# Shaping a nanobody interface against an Lrp/AsnC family regulator

The target, an Lrp/AsnC family transcriptional regulator from an unclassified Stenotrophomonas: MSLVMVLEIESGVTLDNVAQTLRTLEATIDRNRFIRGGLLPGSKCGFGLKVHPVSVPVRTRHVHVEWEVGLTMTFHFRAAYMLDSLTDIYALIELFAEQHRHRFVLSFQYERVYAVRDEAGLDLVWKIS

The starting binder, a nanobody: DVQLVESGGGLVQPGGSLRLSCVASGFTFSNTFMGWVRQAPGKGLEWVSYIIYDDLKFYADSVEGRFAISRDNAKNTLYLQMNRLKPEDTAVYYCAKEYIVRRGGYLSTERIAGQGTQVTVSS

Backbone model:
């Protein structure tokens, strides 16, 4: 069973911004600028990147923000590795938030919110113990 | 202290049903990643089912359509309804709490499981 988490990042973000964070995370990265996927270090969670040349509204349900999305990351993983994958994704978004200023929303399939970054900071809605 | 106490296992014929229960204490039960893992004789641990919140439910391919996970947050209890049981479902079944912890500068996945309950499916 394959599952998808989605990270929607505010316009102004670049592939180089994301690549910096991924290098710090030591993830396997496709070095092509139109990256189709790589693996995160711990879970072997696959990911894809999509740049939006024209920014789009945040798609995640019940999220009402004025900013628009410039880059979307999708994370693909097997249900058996759900929490390991989420751990790697949380490590990625925490590091991204330390390195860059862009706002973002992490959700399960655009439906259930797992994390939000805004002007007040990063909120991991599903909490770390 | 976190405690997970499984019950409801037993001996059942193929095609039969059992309902496992897991009573939890020592942590905030709601909004947790809870699940069932099993260990068949001579084998490693195999995940069976996970539940996140009250509504995100996942199953191993081998049990999908036959098993149903649920939780009752008022009773701090996790359930596994097992239907159409097969001999290959024979295992010790463990209730597990899985969570993300911060270890210095990194995040780690941790698991706490109970003592288990034996399920034996035999004619």
């Amino acid at each position: 069973m394959s599952l998808v988490m989605v990270l929607e990042i505010e316009s102004g973000v670049t592939l180089d911004n994301v690549a910096q964070t991924l290098r710090t995370l030591e993830a396997t990265i496709d070095r092509n600028r139109f990256i189709r996927g790589g693996l995160l270090p711990g879970s072997k969670c696959g990911f894809g990147l999509k740049v939006h040349p024209v920014s789009v509204p945040v798609r995640t349900r019940h999220v009402h923000v004025e900013w628009e999305v410039g880059l979307t990351m999708t994370f693909h993983f097997r249900a058996a590795y759900m929490l390991d994958s989420l751990t790697d994704i949380y490590a990625l978004i925490e590091l991204f938030a330390e390195q860059h200023r862009h706002r973002f929303v992490l959700s399960f399939q655009y439906e259930r919110v797992y994390a939000v970054r805004d002007e007040a900071g990063l909120d991991l809605v599903w909490k770390i113990s | 202290d976190v405690q997970l106490v499984e019950s409801g296992g037993g001996l059942v014929q193929p095609g039969g049903s059992l309902r496992l229960s897991c009573v939890a204490s020592g942590f905030t039960f709601s909004n947790t990643f809870m699940g069932w893992v099993r260990q068949a004789p001579g084998k490693g641990l195999e995940w069976v089912s996970y539940i996140i919140y009250d509504d995100l439910k996942f199953y191993a391919d081998s049990v999908e359509g036959r098993f149903a996970i649920s939780r009752d947050n008022a009773k701090n209890t996790l359930y596994l309804q097992m239907n159409r049981l097969k001999p290959e479902d024979t295992a010790v079944y463990y209730c597990a709490k899985e969570y993300i912890v911060r270890r210095g500068g990194y995040l780690s996945t941790e698991r706490i499981a109970g003592q288990g309950t034996q399920v034996t499916v035999s004619s």

The site spanned a target helix running from Met82 to Glu94, strands bearing Leu3, Phe108, Arg112 and Tyr114, and the tail from Trp126 to Ser129. The nanobody met it with its three binding loops, CDR1 to CDR3, and nearby framework residues. Numbering is sequential along each chain and follows no antibody scheme.

All structures and binding effects here came from calculation, not experiment. Each variant was made from, and compared with, the template, meaning the best design so far. Swaps were carried forward only where stated.

## Around the target's Trp126 and Arg112

The first variant combined Phe33→Asp in CDR1 with Asp55→Glu in CDR2. Phe33 had rested against the target's Met82, Leu83 and Trp126, while Asp55 had formed a salt bridge with target Arg112. Predicted affinity fell sharply, and no reliable binding arrangement emerged. Placing a charge in a hydrophobic patch was a plausible cause, though neither swap was tested alone.

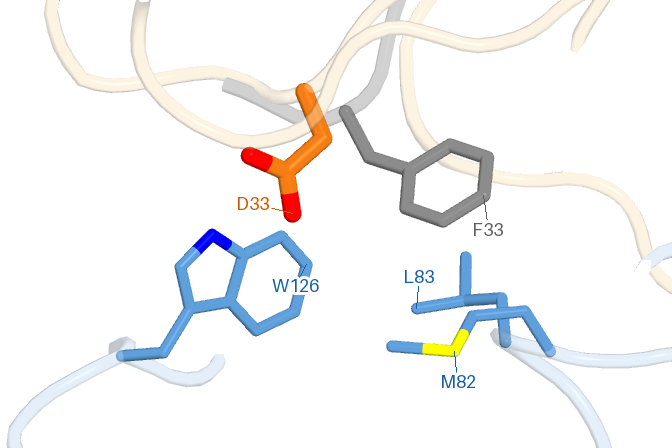
Phe33→Asp overlaid on the template's pose, with the old side chain gray, the new one orange, and target Met82, Leu83 and Trp126 blue. In every panel, a dashed line is a polar contact in that particular model; the discussion ignores those that don't recur across predictions.

Next came Ile52→Val, Arg102→Trp and Thr109→Ala. Ile52 had touched target Met82 and Trp126. In CDR3, Arg102 had paired with target Glu94 and leaned on Ile128, while Thr109 had touched target Leu83 and hydrogen-bonded to Asp84 and Thr87. The calculation strongly disfavored the set and could not place the binder with confidence, perhaps because several polar links to the helix were removed together.

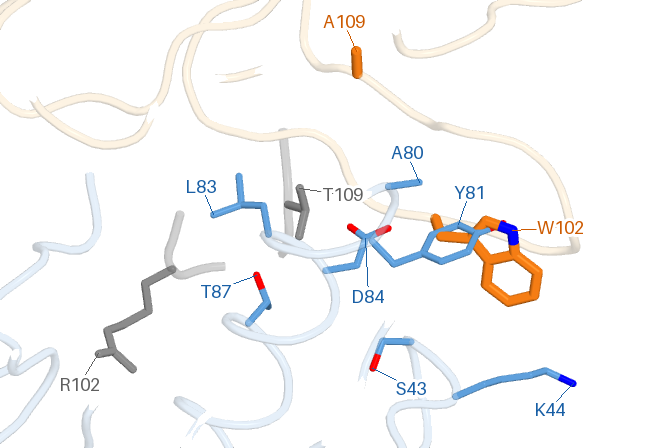
Arg102→Trp and Thr109→Ala overlaid on the template's pose, with target residues including Leu83, Asp84 and Thr87.

Asp55→Ser alone replaced the acid that paired with target Arg112. The predicted effect was negative. Serine still hydrogen-bonded to the arginine, suggesting that in this template a neutral bond was worth less than a charge pair.

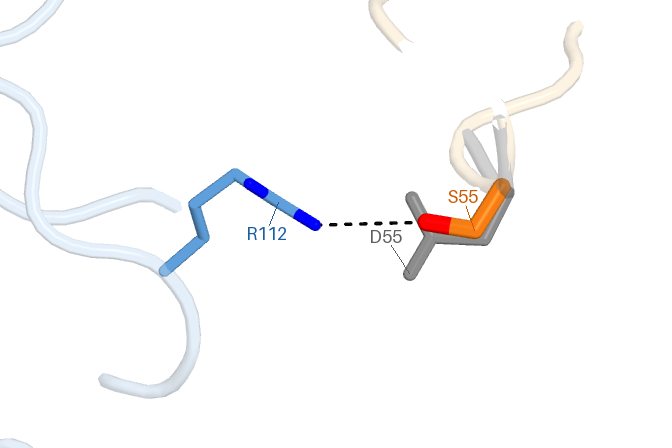
Asp55→Ser beside target Arg112.

Ile52→Pro and Asp55→Pro, at the positions facing target Met82, Trp126 and Arg112, were joined by Ile100→Asn. In CDR3, Ile100 had nestled among the target's Leu83, Leu86, Thr87, Tyr90 and Ile128, its backbone bonded to that of target Ser129. The combination was predicted to be very damaging, and its binding mode was uncertain. The prolines may have distorted CDR2, and asparagine probably suited the largely nonpolar pocket poorly.

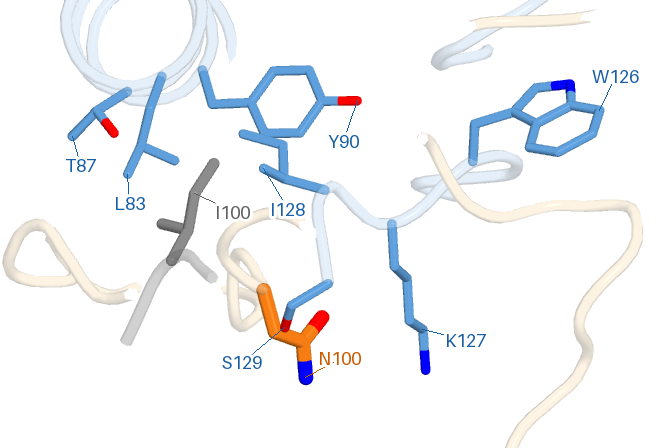
Ile100→Asn among target Leu83, Thr87, Tyr90 and Ile128.

## CDR3 along the target helix

Another variant carried Tyr53→Phe, Arg102→Pro and Leu107→Phe. Tyr53 had lain against target Arg112 and Trp126, Arg102 against target Glu94 and Ile128, and Leu107 against target Tyr90, Ala91 and Ile128. Predicted affinity dropped steeply, leaving no dependable model of the complex. Proline could not keep the salt bridge, and a ring at 107 may have crowded the helix.

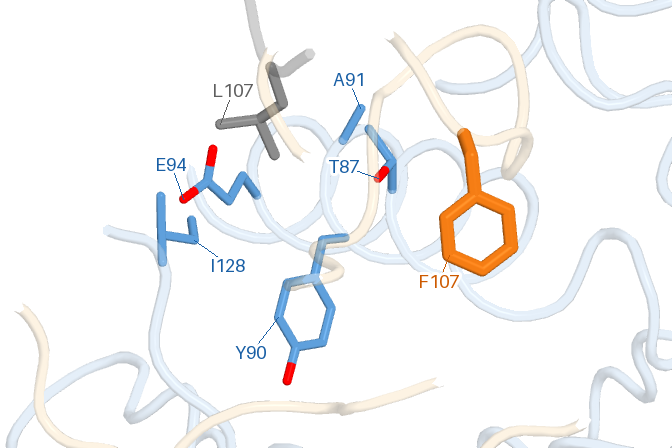
Leu107→Phe overlaid on the template's pose, near target Tyr90, Ala91 and Ile128.

Tyr50→Val changed a residue that only grazed target Ala79 and Ala80, and the accompanying Ile100→Tyr enlarged the one lodged between the target's helix and tail. The predicted effect was strongly negative. No trustworthy pose showed why, but tyrosine may have been too large for the pocket.

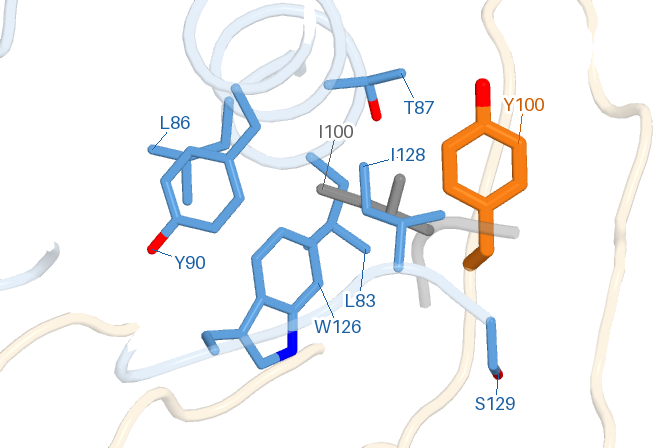
Ile100→Tyr with target Leu83, Leu86, Thr87, Tyr90 and Ile128.

Leu56→Glu, Ile100→Leu and Arg102→His altered the residues meeting the target's Phe108, Tyr90 pocket and Glu94, respectively. The trio was heavily disfavored by the calculation, and its position on the target was unresolved. An acid beside an aromatic ring or a lost salt bridge could have been responsible, so leucine at 100 could not be judged separately.

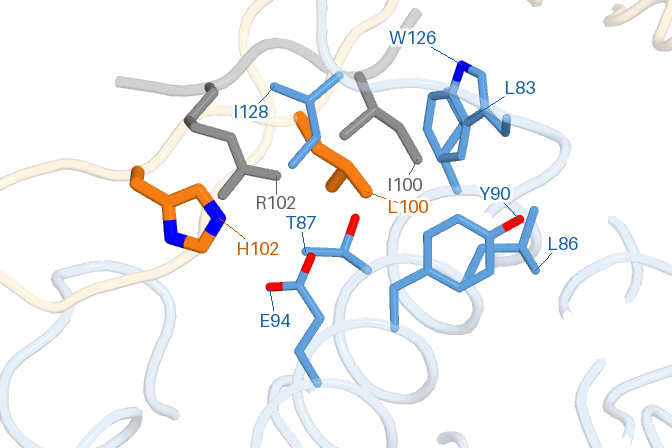
Ile100→Leu and Arg102→His with target Tyr90, Glu94 and Ile128.

Phe33→Leu and Asp55→Asn revisited the contacts with the target's Trp126 patch and Arg112, alongside Tyr99→Trp at a position that had just brushed target Leu83 and Ser129. Modelled binding was far weaker, with no credible pose. Leucine may have covered the patch less well than a ring, while asparagine lacked the charge and tryptophan added bulk.

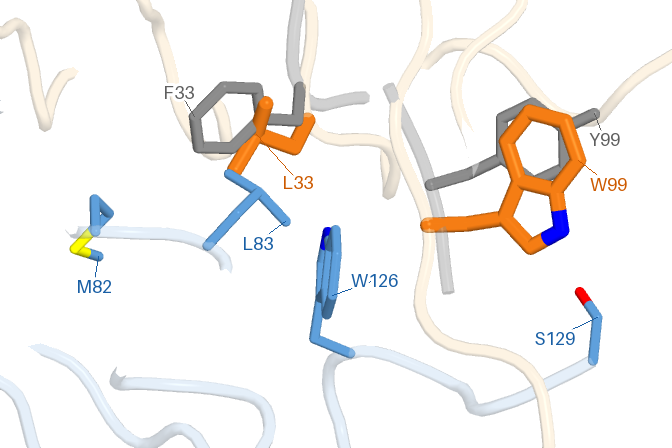
Phe33→Leu and Tyr99→Trp with target Met82, Leu83, Trp126 and Ser129.

## CDR2 and the base of CDR3

Ile52→Thr put a smaller, more polar side chain where isoleucine had touched target Met82 and Trp126. Predicted affinity rose, and this variant became the template. Threonine itself only skimmed target Met82 and Tyr114, but its neighbors gained contacts: binder Asn31 made a backbone hydrogen bond with target Trp126, binder Phe33 reached target Tyr114, and binder Tyr53 bonded to the backbone of target Val113. Meanwhile target Arg112 lost its contacts with binder Tyr53 and Asp55, and binder Arg102 left target Ile128. The benefit probably came from the loops resettling.

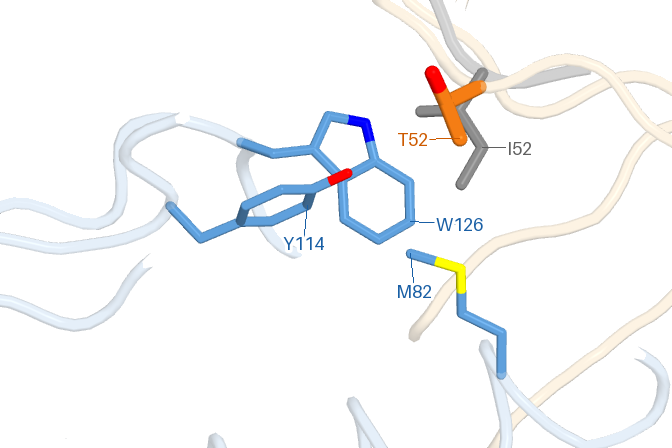
Ile52→Thr with target Met82, Tyr114 and Trp126.

Asp54→Phe, Glu98→Arg and Thr109→Asp followed. In the new template, Asp54 had held target Arg112 through a salt bridge and a backbone hydrogen bond, Glu98 had lightly touched target Leu83 and Trp126, and Thr109 had met target Leu83 and Asp84. These swaps were predicted to be severely damaging, and the complex could not be modelled reliably. Charge offered a likely explanation, since the set removed an acid from beside target Arg112 and added one beside target Asp84.

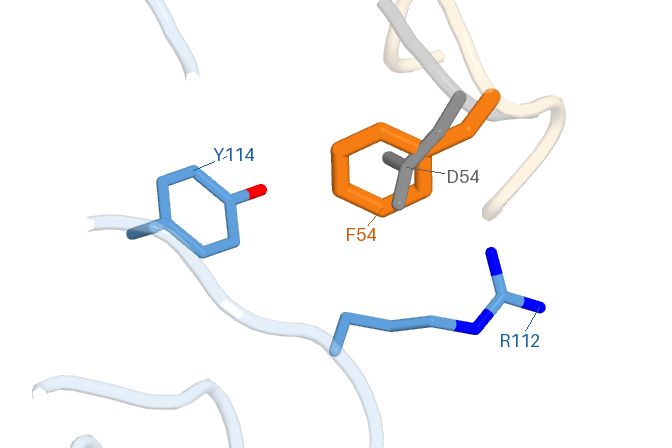
Asp54→Phe overlaid on the template's pose, with target Arg112 and Tyr114.

Tyr53→Pro was paired with Thr109→His. Besides bonding to target Val113, Tyr53 had packed against target Tyr114 and Trp126, while Thr109 had sat on target Leu83 and Asp84. The predicted effect was positive, and both swaps entered the template. Histidine kept threonine's packing and its hydrogen bond to target Asp84, whereas proline made no lasting contact. Binder Tyr50 and Glu98 settled onto target Leu83 as binder Ile100 left it, and binder Arg102 regained target Ile128. The links from binder Asn31 to target Trp126 and from binder Phe33 to target Met82 disappeared. This exchange did not clearly explain the gain, and neither swap could claim it alone.

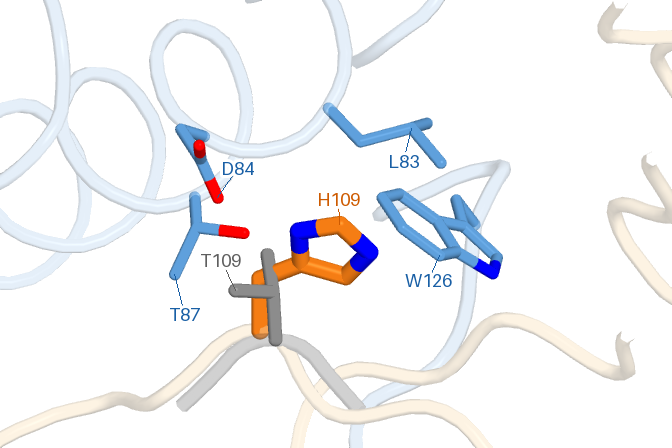
Thr109→His with target Leu83, Asp84, Thr87 and Trp126.

## The flanks and the target's Met82

Leu107→Lys introduced a charge where leucine had covered target Tyr90, Ala91 and Ile128. Predicted affinity fell a long way. Lysine found no stable partner, binder Ile100 lost target Tyr90 and Trp126, and binder Phe33 also lost that tryptophan, although contacts appeared in and beside CDR2. The leucine had probably helped seat CDR3 on a surface too hydrophobic for lysine.

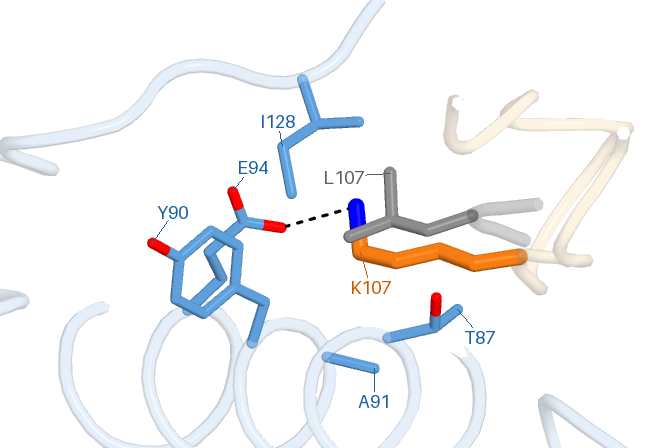
Leu107→Lys with target Tyr90, Ala91, Glu94 and Ile128.

Leu56→Gly removed a side chain that had rested on target Phe108 and Arg112. The swap was predicted to be tolerated, with essentially no change, and the template kept leucine. Glycine retained only a glancing contact with target Arg112, suggesting that the packing here contributed little overall.

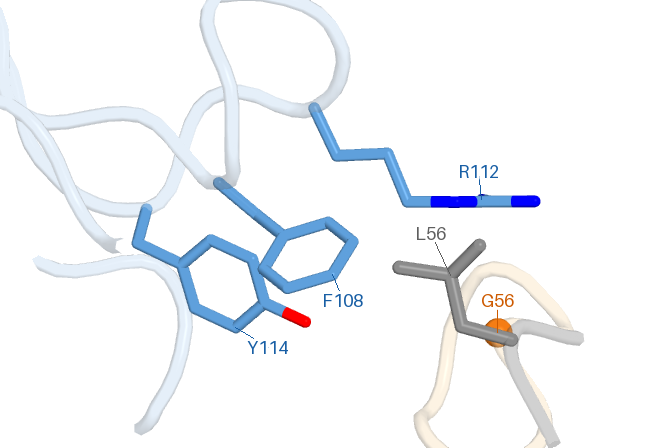
Leu56→Gly with target Phe108, Arg112 and Tyr114.

Thr52→Phe, Asp54→Gln and Tyr99→Ile were made together. Thr52 had scarcely reached target Tyr114, Asp54 had paired with target Arg112, and Tyr99 had grazed target Trp126 and Ser129. The calculation favored this variant, which became the template. Phe52 packed against target Met82 and Leu83, Gln54 lay along target Arg112, and Ile99 remained peripheral. Target Trp126 gained a backbone hydrogen bond with binder Glu98 and packing from binder His109, while binder Leu56 left target Arg112. Added hydrophobic contact may have outweighed the lost salt bridge, but no swap was isolated.

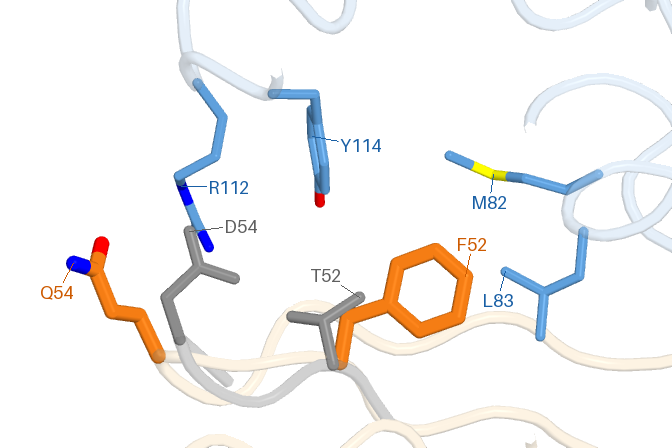
Thr52→Phe and Asp54→Gln with target Met82, Leu83, Arg112 and Tyr114.

Phe58→Asp came with Glu98→Asn. Phe58 had sat among target Leu3, Ala79, Met82 and Phe108, and Glu98 had engaged target Leu83 and Trp126. A large loss of affinity was predicted, with no convincing bound structure. Exchanging a ring for an acid in that nonpolar cluster was a likely cost, though the swap at 98 may also have contributed.

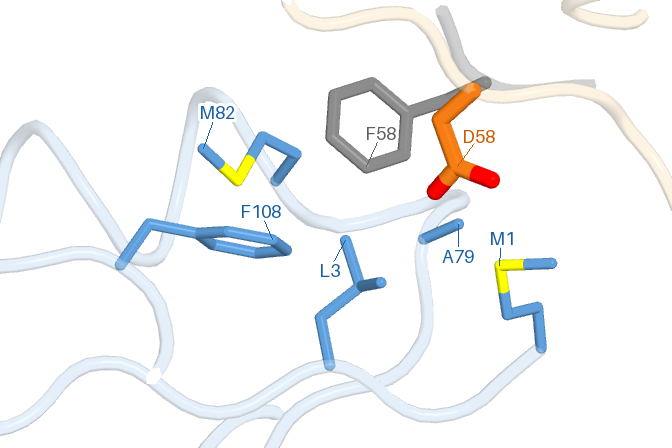
Phe58→Asp with target Leu3, Ala79, Met82 and Phe108.

## The whole interface

The best design overall carried Ile52→Phe (by way of threonine), Tyr53→Pro, Asp54→Gln, Tyr99→Ile and Thr109→His. The calculation favored it by a wide margin over the start and modelled its interface with confidence.

Its sequence: DVQLVESGGGLVQPGGSLRLSCVASGFTFSNTFMGWVRQAPGKGLEWVSYIFPQDLKFYADSVEGRFAISRDNAKNTLYLQMNRLKPEDTAVYYCAKEIIVRRGGYLSHERIAGQGTQVTVSS

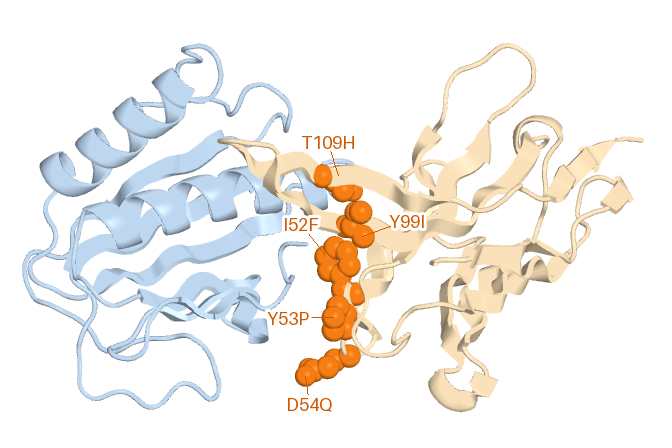
The final complex, with the target pale blue, the binder pale orange, and side chains that differ from the start as orange spheres.

The predictions favored broad hydrophobic coverage of this target. Aromatic binder residues lined one side, with Phe33 on target Tyr114, Val125 and Trp126, Phe52 on target Met82 and Leu83, and Phe58 by target Leu3 and Phe108. The binder's aliphatic Ile100 and Leu107 covered target Tyr90 and Ile128, with the most direct evidence supporting Leu107. Around this core, the favored designs kept binder Arg102 opposite target Glu94 and a hydrogen-bonding threonine or histidine at 109 opposite target Asp84.

Binder positions 52 to 54, 56 and 99 allowed some change, although serine at 55 was disfavored while aspartate there paired with target Arg112. The predictions argued against lysine at 107 and, less certainly because the swaps came in groups, against acids at 33, 58 or 109 and against replacing Ile100 or Arg102.